# Side-chain substitutions in a minibinder for an SCP-2 family protein

The target is an SCP-2 sterol transfer family protein from Acidimicrobiales.

Target sequence: MLASSAAWGRAEPIERPDMAHEFFSDDWIAAVESMRDEAPEPNDVVKDVVINLVVTDTPFGERHAHLAGGLLEQGLDDGAPTTMTMPYDAARLLFIDQDQQATTQAFLTGRIKVTGDMMVLMKLQTAPPPTAEQAAFQERIKALTI

Starting binder sequence: MSEEEFERKLRRLRARMQRLVEEGKVDEEEMPLLSIFMAGLNAYVLDGDKEALRRIRERVFRRRREDFGGDEELYRELDEIYEEARR

In silico complex, binder last:
Amino acid sequence: MLASSAAWGRAEPIERPDMAHEFFSDDWIAAVESMRDEAPEPNDVVKDVVINLVVTDTPFGERHAHLAGGLLEQGLDDGAPTTMTMPYDAARLLFIDQDQQATTQAFLTGRIKVTGDMMVLMKLQTAPPPTAEQAAFQERIKALTI
Amino acid sequence: MSEEEFERKLRRLRARMQRLVEEGKVDEEEMPLLSIFMAGLNAYVLDGDKEALRRIRERVFRRRREDFGGDEELYRELDEIYEEARR
């Protein structure tokens, strides 16, 4: 069983924080960064992965970020072997909605482009599913995101 | 094979992959494979990186007749593109 968000069930309503922020706004970035110390430990496959993100067509201009150990950090990492470039709505599909079918379509149509070392993506494909703690952390990110 | 003919084959392959996904013939484990394979094809087209494509083809994808809904045309198109990239 893949530890998808749909499997966590709904024993109680999930409360949204009062301070939800638009995806990739300055306030959103600050909120995500403030949660960094609360993030559960990434799995062994993901912990060493660094991927740059270039997100185009956002309401705030082009945004640069990178994933390090599954956590989003502001700015490009010069040492990252791989860059993914995608428009704002594709980034939302991938990181917030976690809609696997729509994300695959975005890759197939060329909306998500990858440059550099493709083997980094293959490592992520072999990663084990998220733990309950990792899934709960992702749900917190989704809850603060408009 | 001419550059134009190769790009036409890529467009056909992309369209076929999209159709398989839309028709529900690609399961959850297979969807990331399509995404990574397309990323590798794009790297080959954009950067001439034949090694990236060969490595992806040889090390990640396992070819089974049941994969991707058993679509034989997909396998044929993949083989043609791989053979062209080896050239």

Nothing here is measured in a lab: the structures and the effects of substitutions are all computed predictions.

## Binder helices 1 and 2

The first variant is E22I+N42H+L46D, and predicted binding is enhanced. On binder helix 2, Asn42 has no stable partner, whereas His42 hydrogen-bonds to the backbone of target Leu108 and rests against target Gly110. Binder Asp46 only grazes target Lys113, and position 22 on helix 1 stays peripheral. Histidine, offering both a polar group and a flat ring, is the plausible contributor, though it is not tested alone. This variant becomes the parent, the design on which new substitutions are made.

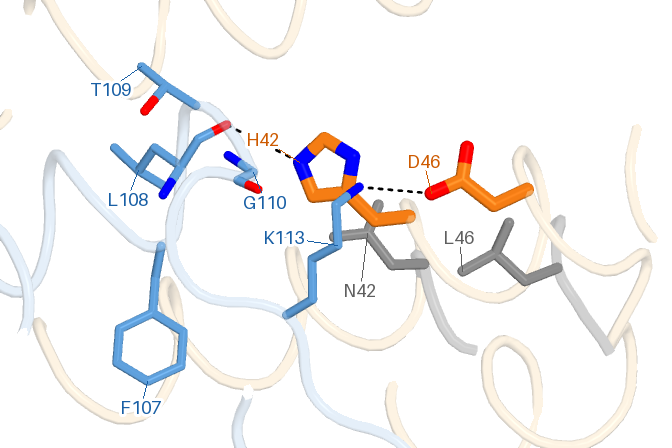
N42H+L46D near target Leu108, Gly110 and Lys113, with old side chains gray, new ones orange and target residues blue. The close-ups each come from a single predicted structure, whose polar contacts are dashed; the description keeps to bonds found in a majority of the models.

E28N+A39N is likely to be highly detrimental to binding relative to the parent, which is kept. In the parent's helix 2, Glu28 makes a backbone hydrogen bond to target Gln100, and Ala39 lies against target Val114. The variant cannot be placed reliably, so its contacts are unknown. One possible cost is burying a polar amide against that valine.

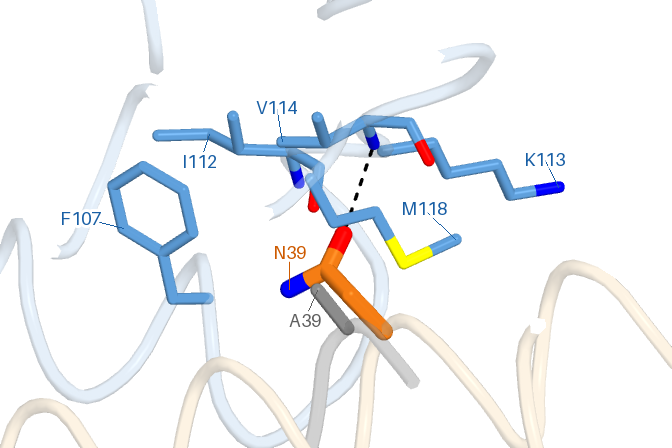
A39N beside target Phe107, Val114 and Met118.

E28L+L34M+G40A is expected to weaken the complex greatly and is dropped. It replaces binder Glu28 again, along with Leu34 and Gly40, which only brush target Leu108 and Met118, respectively. All three lie on helix 2, and without a trustworthy model of the complex, none can be singled out.

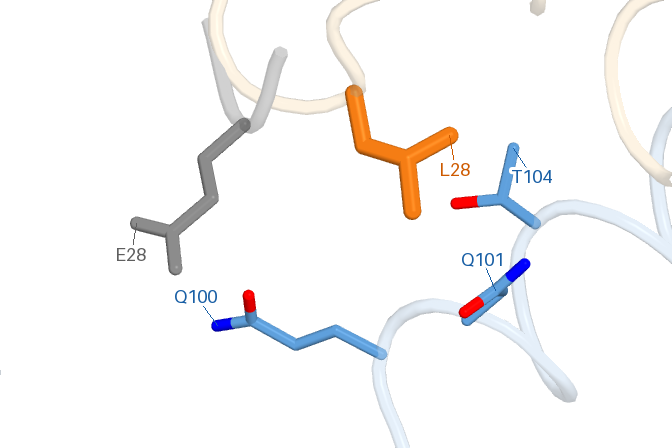
E28L near target Gln100, Gln101 and Thr104.

With I22N+I36H+M38Y, predicted binding is sharply diminished, and the parent stays. Binder Ile22 is marginal, but Ile36 meets target Leu121 and Met122, and binder Met38 meets target Leu108. More polar rings may suit these oily surfaces poorly, although the new arrangement is too uncertain to show it.

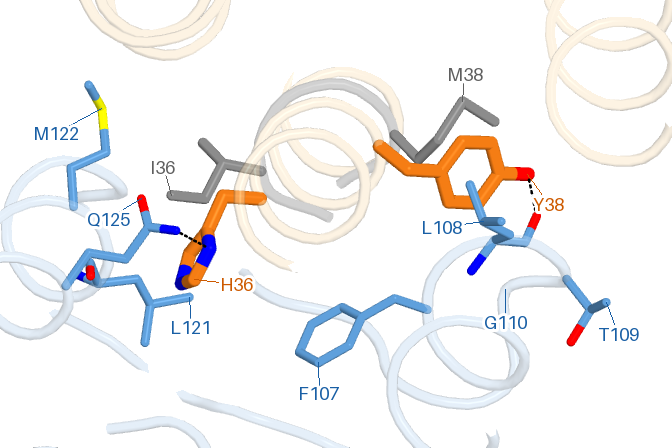
I36H+M38Y with target Leu108, Leu121 and Met122.

V21W+S35V+I36V is likely to benefit binding and is carried forward. On binder helix 1, Val21 reaches only target Gln101, while Trp21 also covers target Thr104, Gln105 and Leu108. Binder Val35 keeps serine's contact with target Phe107 and adds Gln125, and position 36 keeps its partners. Elsewhere, binder Asp47 gains a salt bridge to target Lys113, while binder Arg14 and Met17 release target Leu108. Broader nonpolar coverage may explain the gain, but the credit cannot be divided.

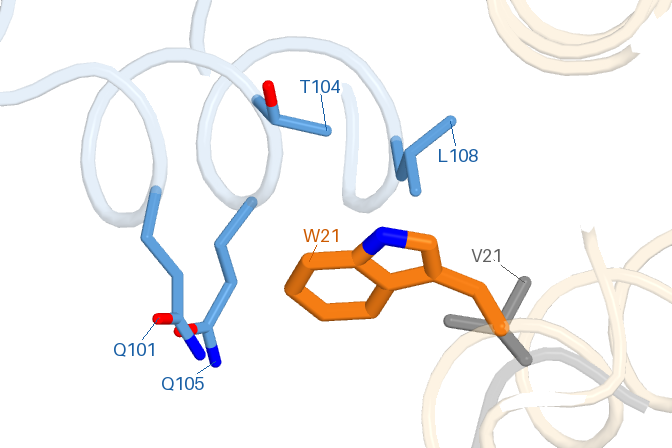
V21W against target Gln101, Thr104, Gln105 and Leu108, with the old binder laid onto the new pose.

## Helix 2 and the target's hydrophobic patch

M31V+G40A is expected to strengthen the complex, and both substitutions join the parent. Before and after, binder position 31 only skims target Thr104 and Gln125, as position 40 does target Met118. Binder Trp21 even loses its packing against target Gln105, so contacts do not explain the gain. Alanine generally stabilizes a helix better than glycine, which may help. G40A's presence here also suggests that its companions drove the earlier loss.

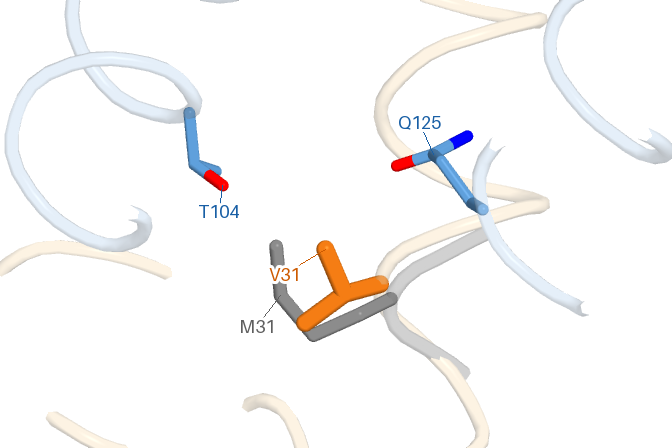
M31V near target Thr104 and Gln125.

Next is V31P+A39L+R59D, which greatly diminishes predicted binding and is discarded. Binder Leu39 adds target Phe107 to alanine's contacts with Val114 and Met118. However, binder Pro31 has no lasting contact, its neighbor Pro32 loses its hold on target Met122, Gln125 and Thr126, and binder loop residue 59 leaves target Met119. Consecutive prolines could distort helix 2, or leucine could be too bulky. An added contact at one position need not improve the whole interface.

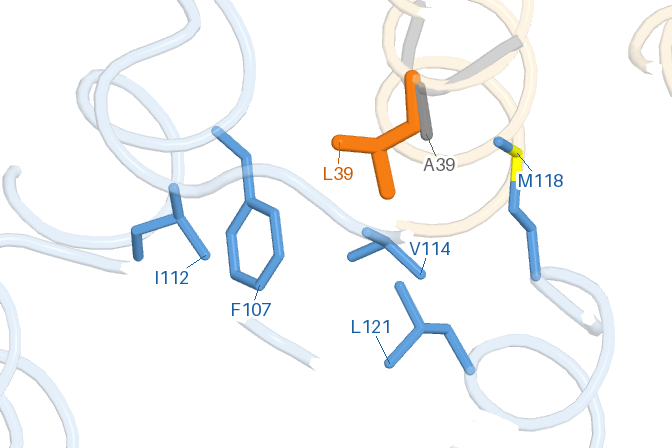
A39L among target Phe107, Val114, Met118 and Leu121.

P32A is likely to be detrimental to binding, so proline stays. Binder Pro32 lies against target Met122, Gln125 and Thr126, with a backbone hydrogen bond to Gln125. Alanine still touches the first two but loses Thr126 and the hydrogen bond. This single substitution suggests that proline's ring supplies both packing surface and useful backbone geometry early in helix 2.

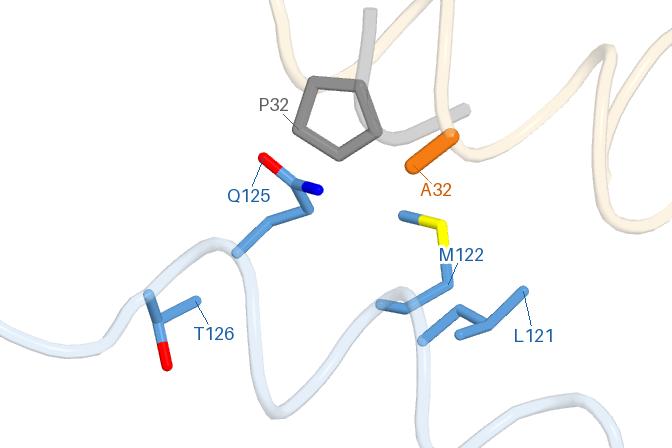
P32A beside target Met122, Gln125 and Thr126.

A39V is expected to strengthen the complex and enters the parent. Binder Ala39 touches target Val114 and Met118, and valine extends this to target Phe107 and Leu121. Binder Arg55 and Ile56 also gain contacts with target Gly116 and Met118, respectively. Here the gain belongs to one substitution, probably because two extra methyl groups fill a hydrophobic hollow without leucine's longer reach.

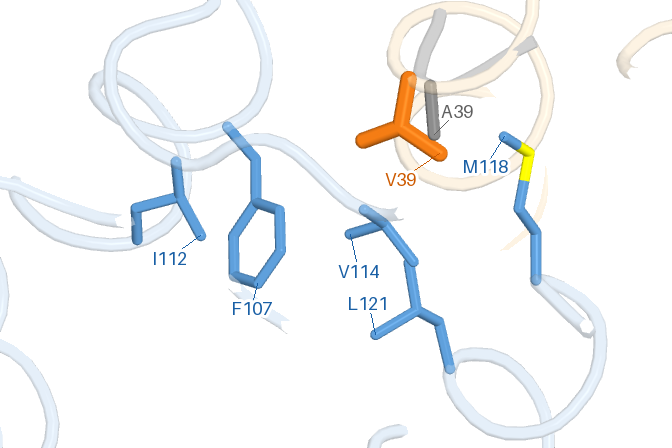
A39V among target Phe107, Val114, Met118 and Leu121.

With W21H+V36Y+D47Y, modelled binding is much diminished, and the parent is retained. Binder His21 keeps tryptophan's partners and adds contacts with target Gln101 and Gln105. Binder Tyr36 keeps target Met122 but trades Leu121 for Met118 and Met119. Binder Tyr47 touches target Thr115, giving up aspartate's salt bridge to Lys113. The lost charge pair, the bulk at 36 and the smaller ring at 21 are all possible causes.

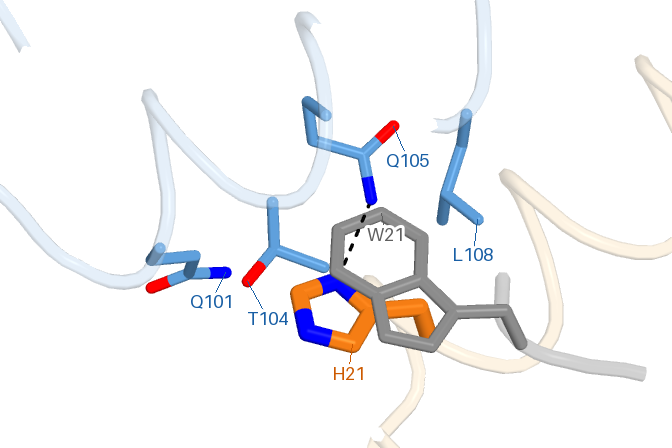
W21H with target Gln101, Thr104, Gln105 and Leu108.

V35F is likely to be very detrimental to binding and is not kept. Binder Phe35 still meets target Phe107 but loses valine's contact with Gln125, and binder Val36 separates from target Leu121. Since both side chains are hydrophobic, shape is the probable issue: a large ring may keep helix 2 from seating closely.

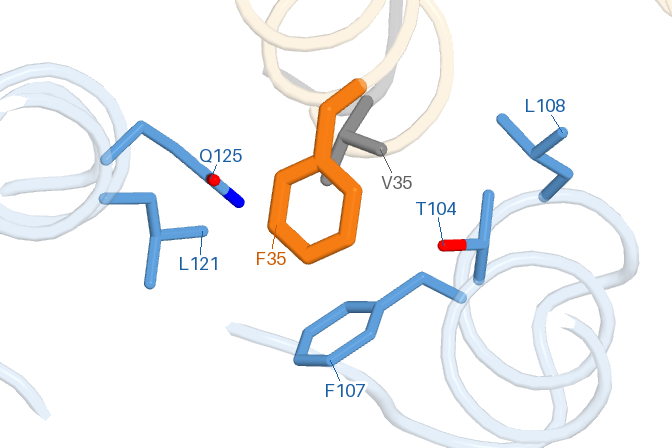
V35F near target Phe107, Leu121 and Gln125.

V39N+R59E is expected to weaken the complex severely, so the parent stands. Binder Asn39 hydrogen-bonds to the backbone of target Val114 but loses valine's contacts with Phe107 and Leu121. In the binder's loop, Glu59 only grazes target Met119, where arginine packs against it. The new hydrogen bond may not repay the cost of taking an amide out of water and into a nonpolar site.

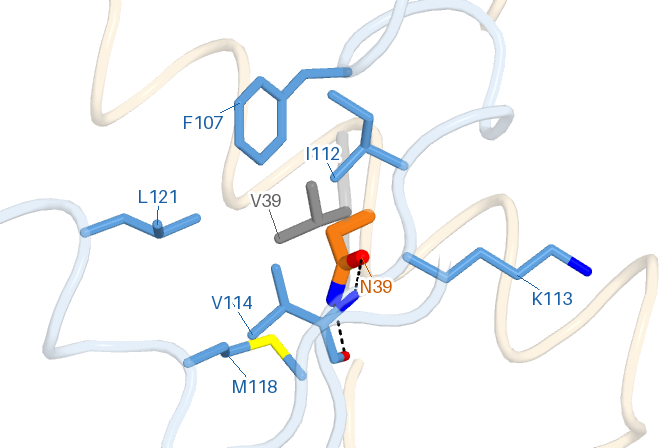
V39N among target Phe107, Val114, Met118 and Leu121.

## The edges of helix 2 and the loop after helix 3

Here the variant is V31T+L33F+L34K. Predicted binding falls steeply, and it is set aside. Binder Thr31 packs more firmly than valine against target Thr104, and position 33 stays marginal near target Met122. Binder Lys34 largely loses leucine's contact with target Leu108, while binder Val39, Arg55 and Ile56 each lose a partner. A charge beside that nonpolar leucine is a reasonable suspect, though it is not isolated.

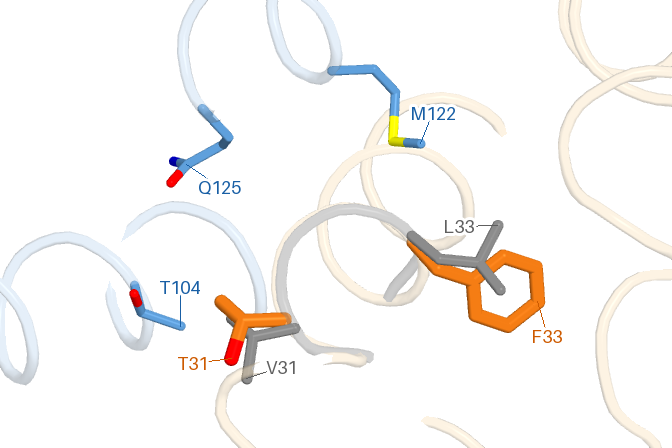
V31T+L33F near target Thr104, Met122 and Gln125.

I22E+R59E is likely to be beneficial for binding and becomes the parent. Binder position 22 has no stable contact with either side chain. Binder Glu59 loosens from target Met119, and binder Arg57 takes up contact there. Some other contacts disappear, including that of binder Val39 with target Phe107, so the gain has no clear structural explanation. Because R59E is tolerated here, V39N is the likelier cause of the loss with V39N+R59E.

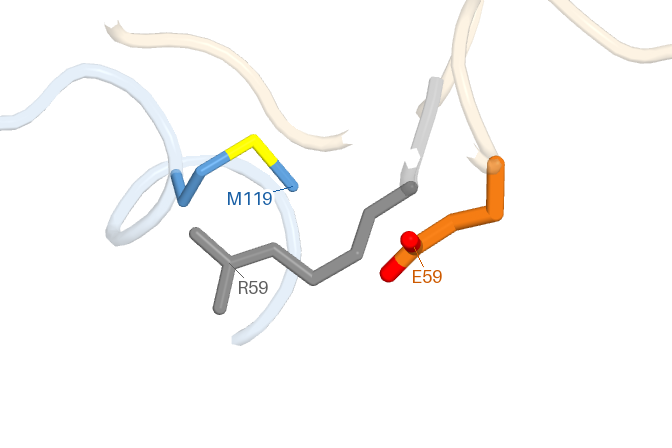
R59E beside target Met119.

## The central face and its flanks

V35S+V39A is expected to weaken the complex substantially, so both valines stay. Binder Ser35 keeps target Phe107 but loses Gln125, and binder Ala39 keeps target Val114 but loses Met118 and Leu121. Binder Pro32 also loosens. Restoring these small starting residues probably leaves the center underfilled, in agreement with A39V.

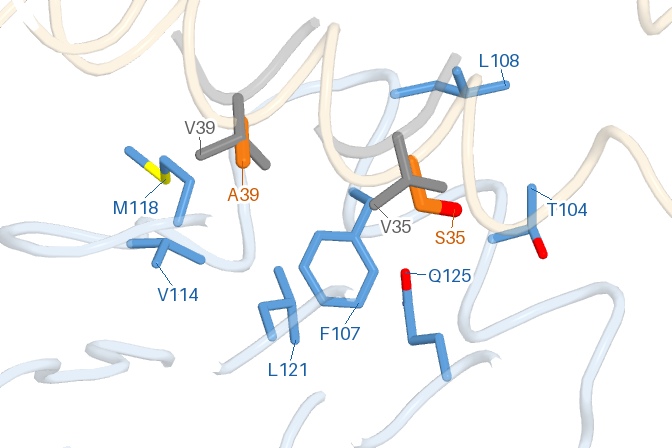
V35S+V39A with target Phe107, Val114, Met118, Leu121 and Gln125.

With P32E+A40G, computed binding is greatly diminished, and the variant is dropped. Binder Glu32 retains only a glancing contact with target Gln125 in place of proline's packing and hydrogen bond. Binder position 40 remains at the edge of target Met118. The result agrees with P32A, and glycine's flexibility may add to the cost.

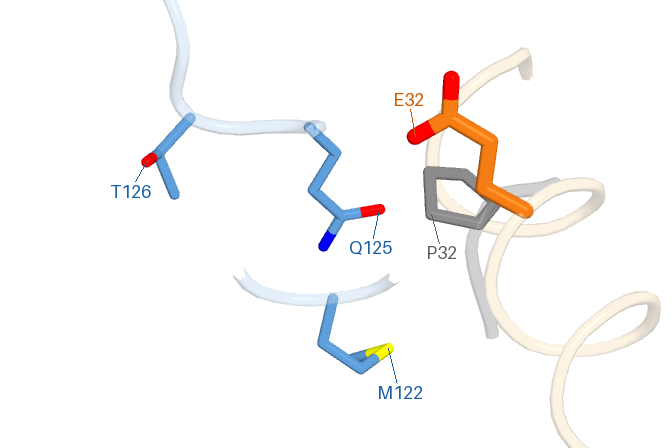
P32E near target Met122, Gln125 and Thr126.

W21M+L33I is likely to be strongly detrimental to binding, leaving the parent in place. Binder Trp21 covers target Thr104 and Leu108 and hydrogen-bonds to Gln105, while methionine keeps only Leu108. Binder Ile33 touches target Met122 as leucine does, but the adjacent Pro32 loses much of its grip. Either removing the broad indole ring or adding a branch close to the helix backbone could be responsible.

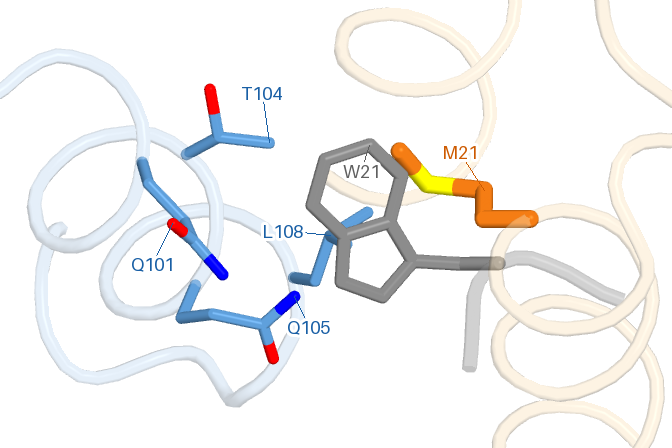
W21M against target Thr104, Gln105 and Leu108.

H42Y+D47E is expected to weaken the complex greatly and is not adopted. Binder His42 hydrogen-bonds to the backbones of target Leu108 and Gly110. Tyrosine bonds to Leu108 and Thr109 instead and stops packing against Leu108. Binder Glu47 loses the salt bridge to target Lys113, although binder Asp46 takes it over and binder Arg55 pairs with target Asp117. Binder Ile56 and Arg57 leave target Met119. The longer side chains may shift the binder in a way that new salt bridges cannot offset.

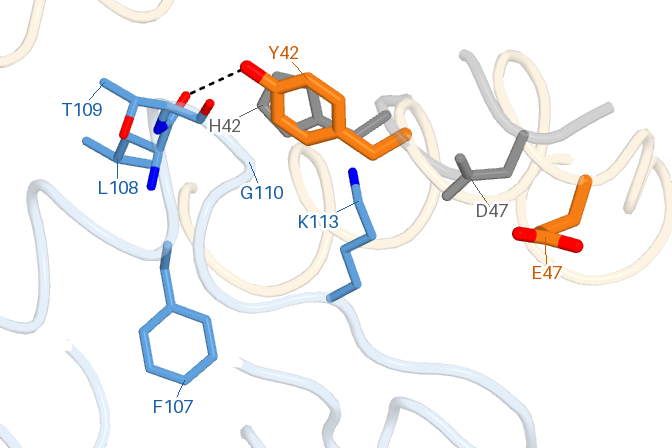
H42Y+D47E with target Leu108, Thr109, Gly110 and Lys113.

## The whole interface

The best design is the parent produced by I22E+R59E, and it is predicted to bind far better than the start, with a confidently modelled interface. With position 22 back to glutamate, it carries V21W+M31V+S35V+I36V+A39V+G40A+N42H+L46D+R59E.

Final binder sequence: MSEEEFERKLRRLRARMQRLWEEGKVDEEEVPLLVVFMVALHAYVDDGDKEALRRIREEVFRRRREDFGGDEELYRELDEIYEEARR

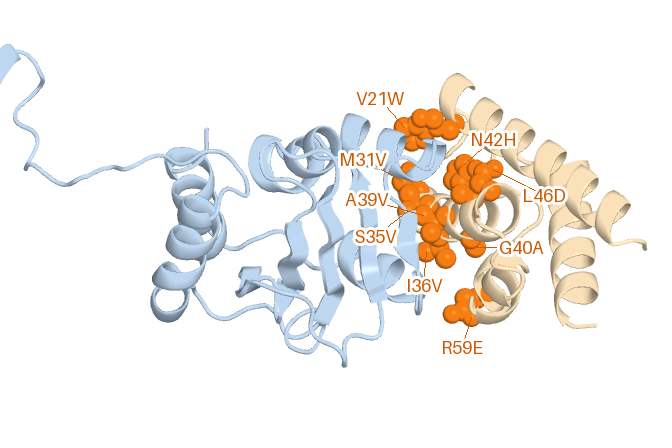
The final complex, with the target pale blue, the binder pale orange and side chains that differ from the start as orange spheres.

The predictions favor a binder helix that presents compact nonpolar side chains to target Phe107, Val114, Met118, Leu121 and Met122. Single substitutions give the firmest evidence: proline over alanine at binder position 32, valine over phenylalanine at 35, and valine over alanine at 39. Binder Leu33, Leu34, Val36 and Met38 complete this face.

Around it, the favored features rest on combined substitutions and are less certain. They are a broad tryptophan ring at binder position 21 over target Thr104 and Leu108, a histidine at 42 that bonds to the target backbone, and a short acidic side chain at 47 for target Lys113. Binder Ile56, Arg57 and Val60 cover target Met119.

The predictions argue against removing binder Pro32 or placing a large ring at 35 and, more tentatively, against rings at 36, leucine or asparagine at 39, and a charge at 34. They favor a close fit at the center, and an extra hydrogen bond or salt bridge does not appear to make up for losing it.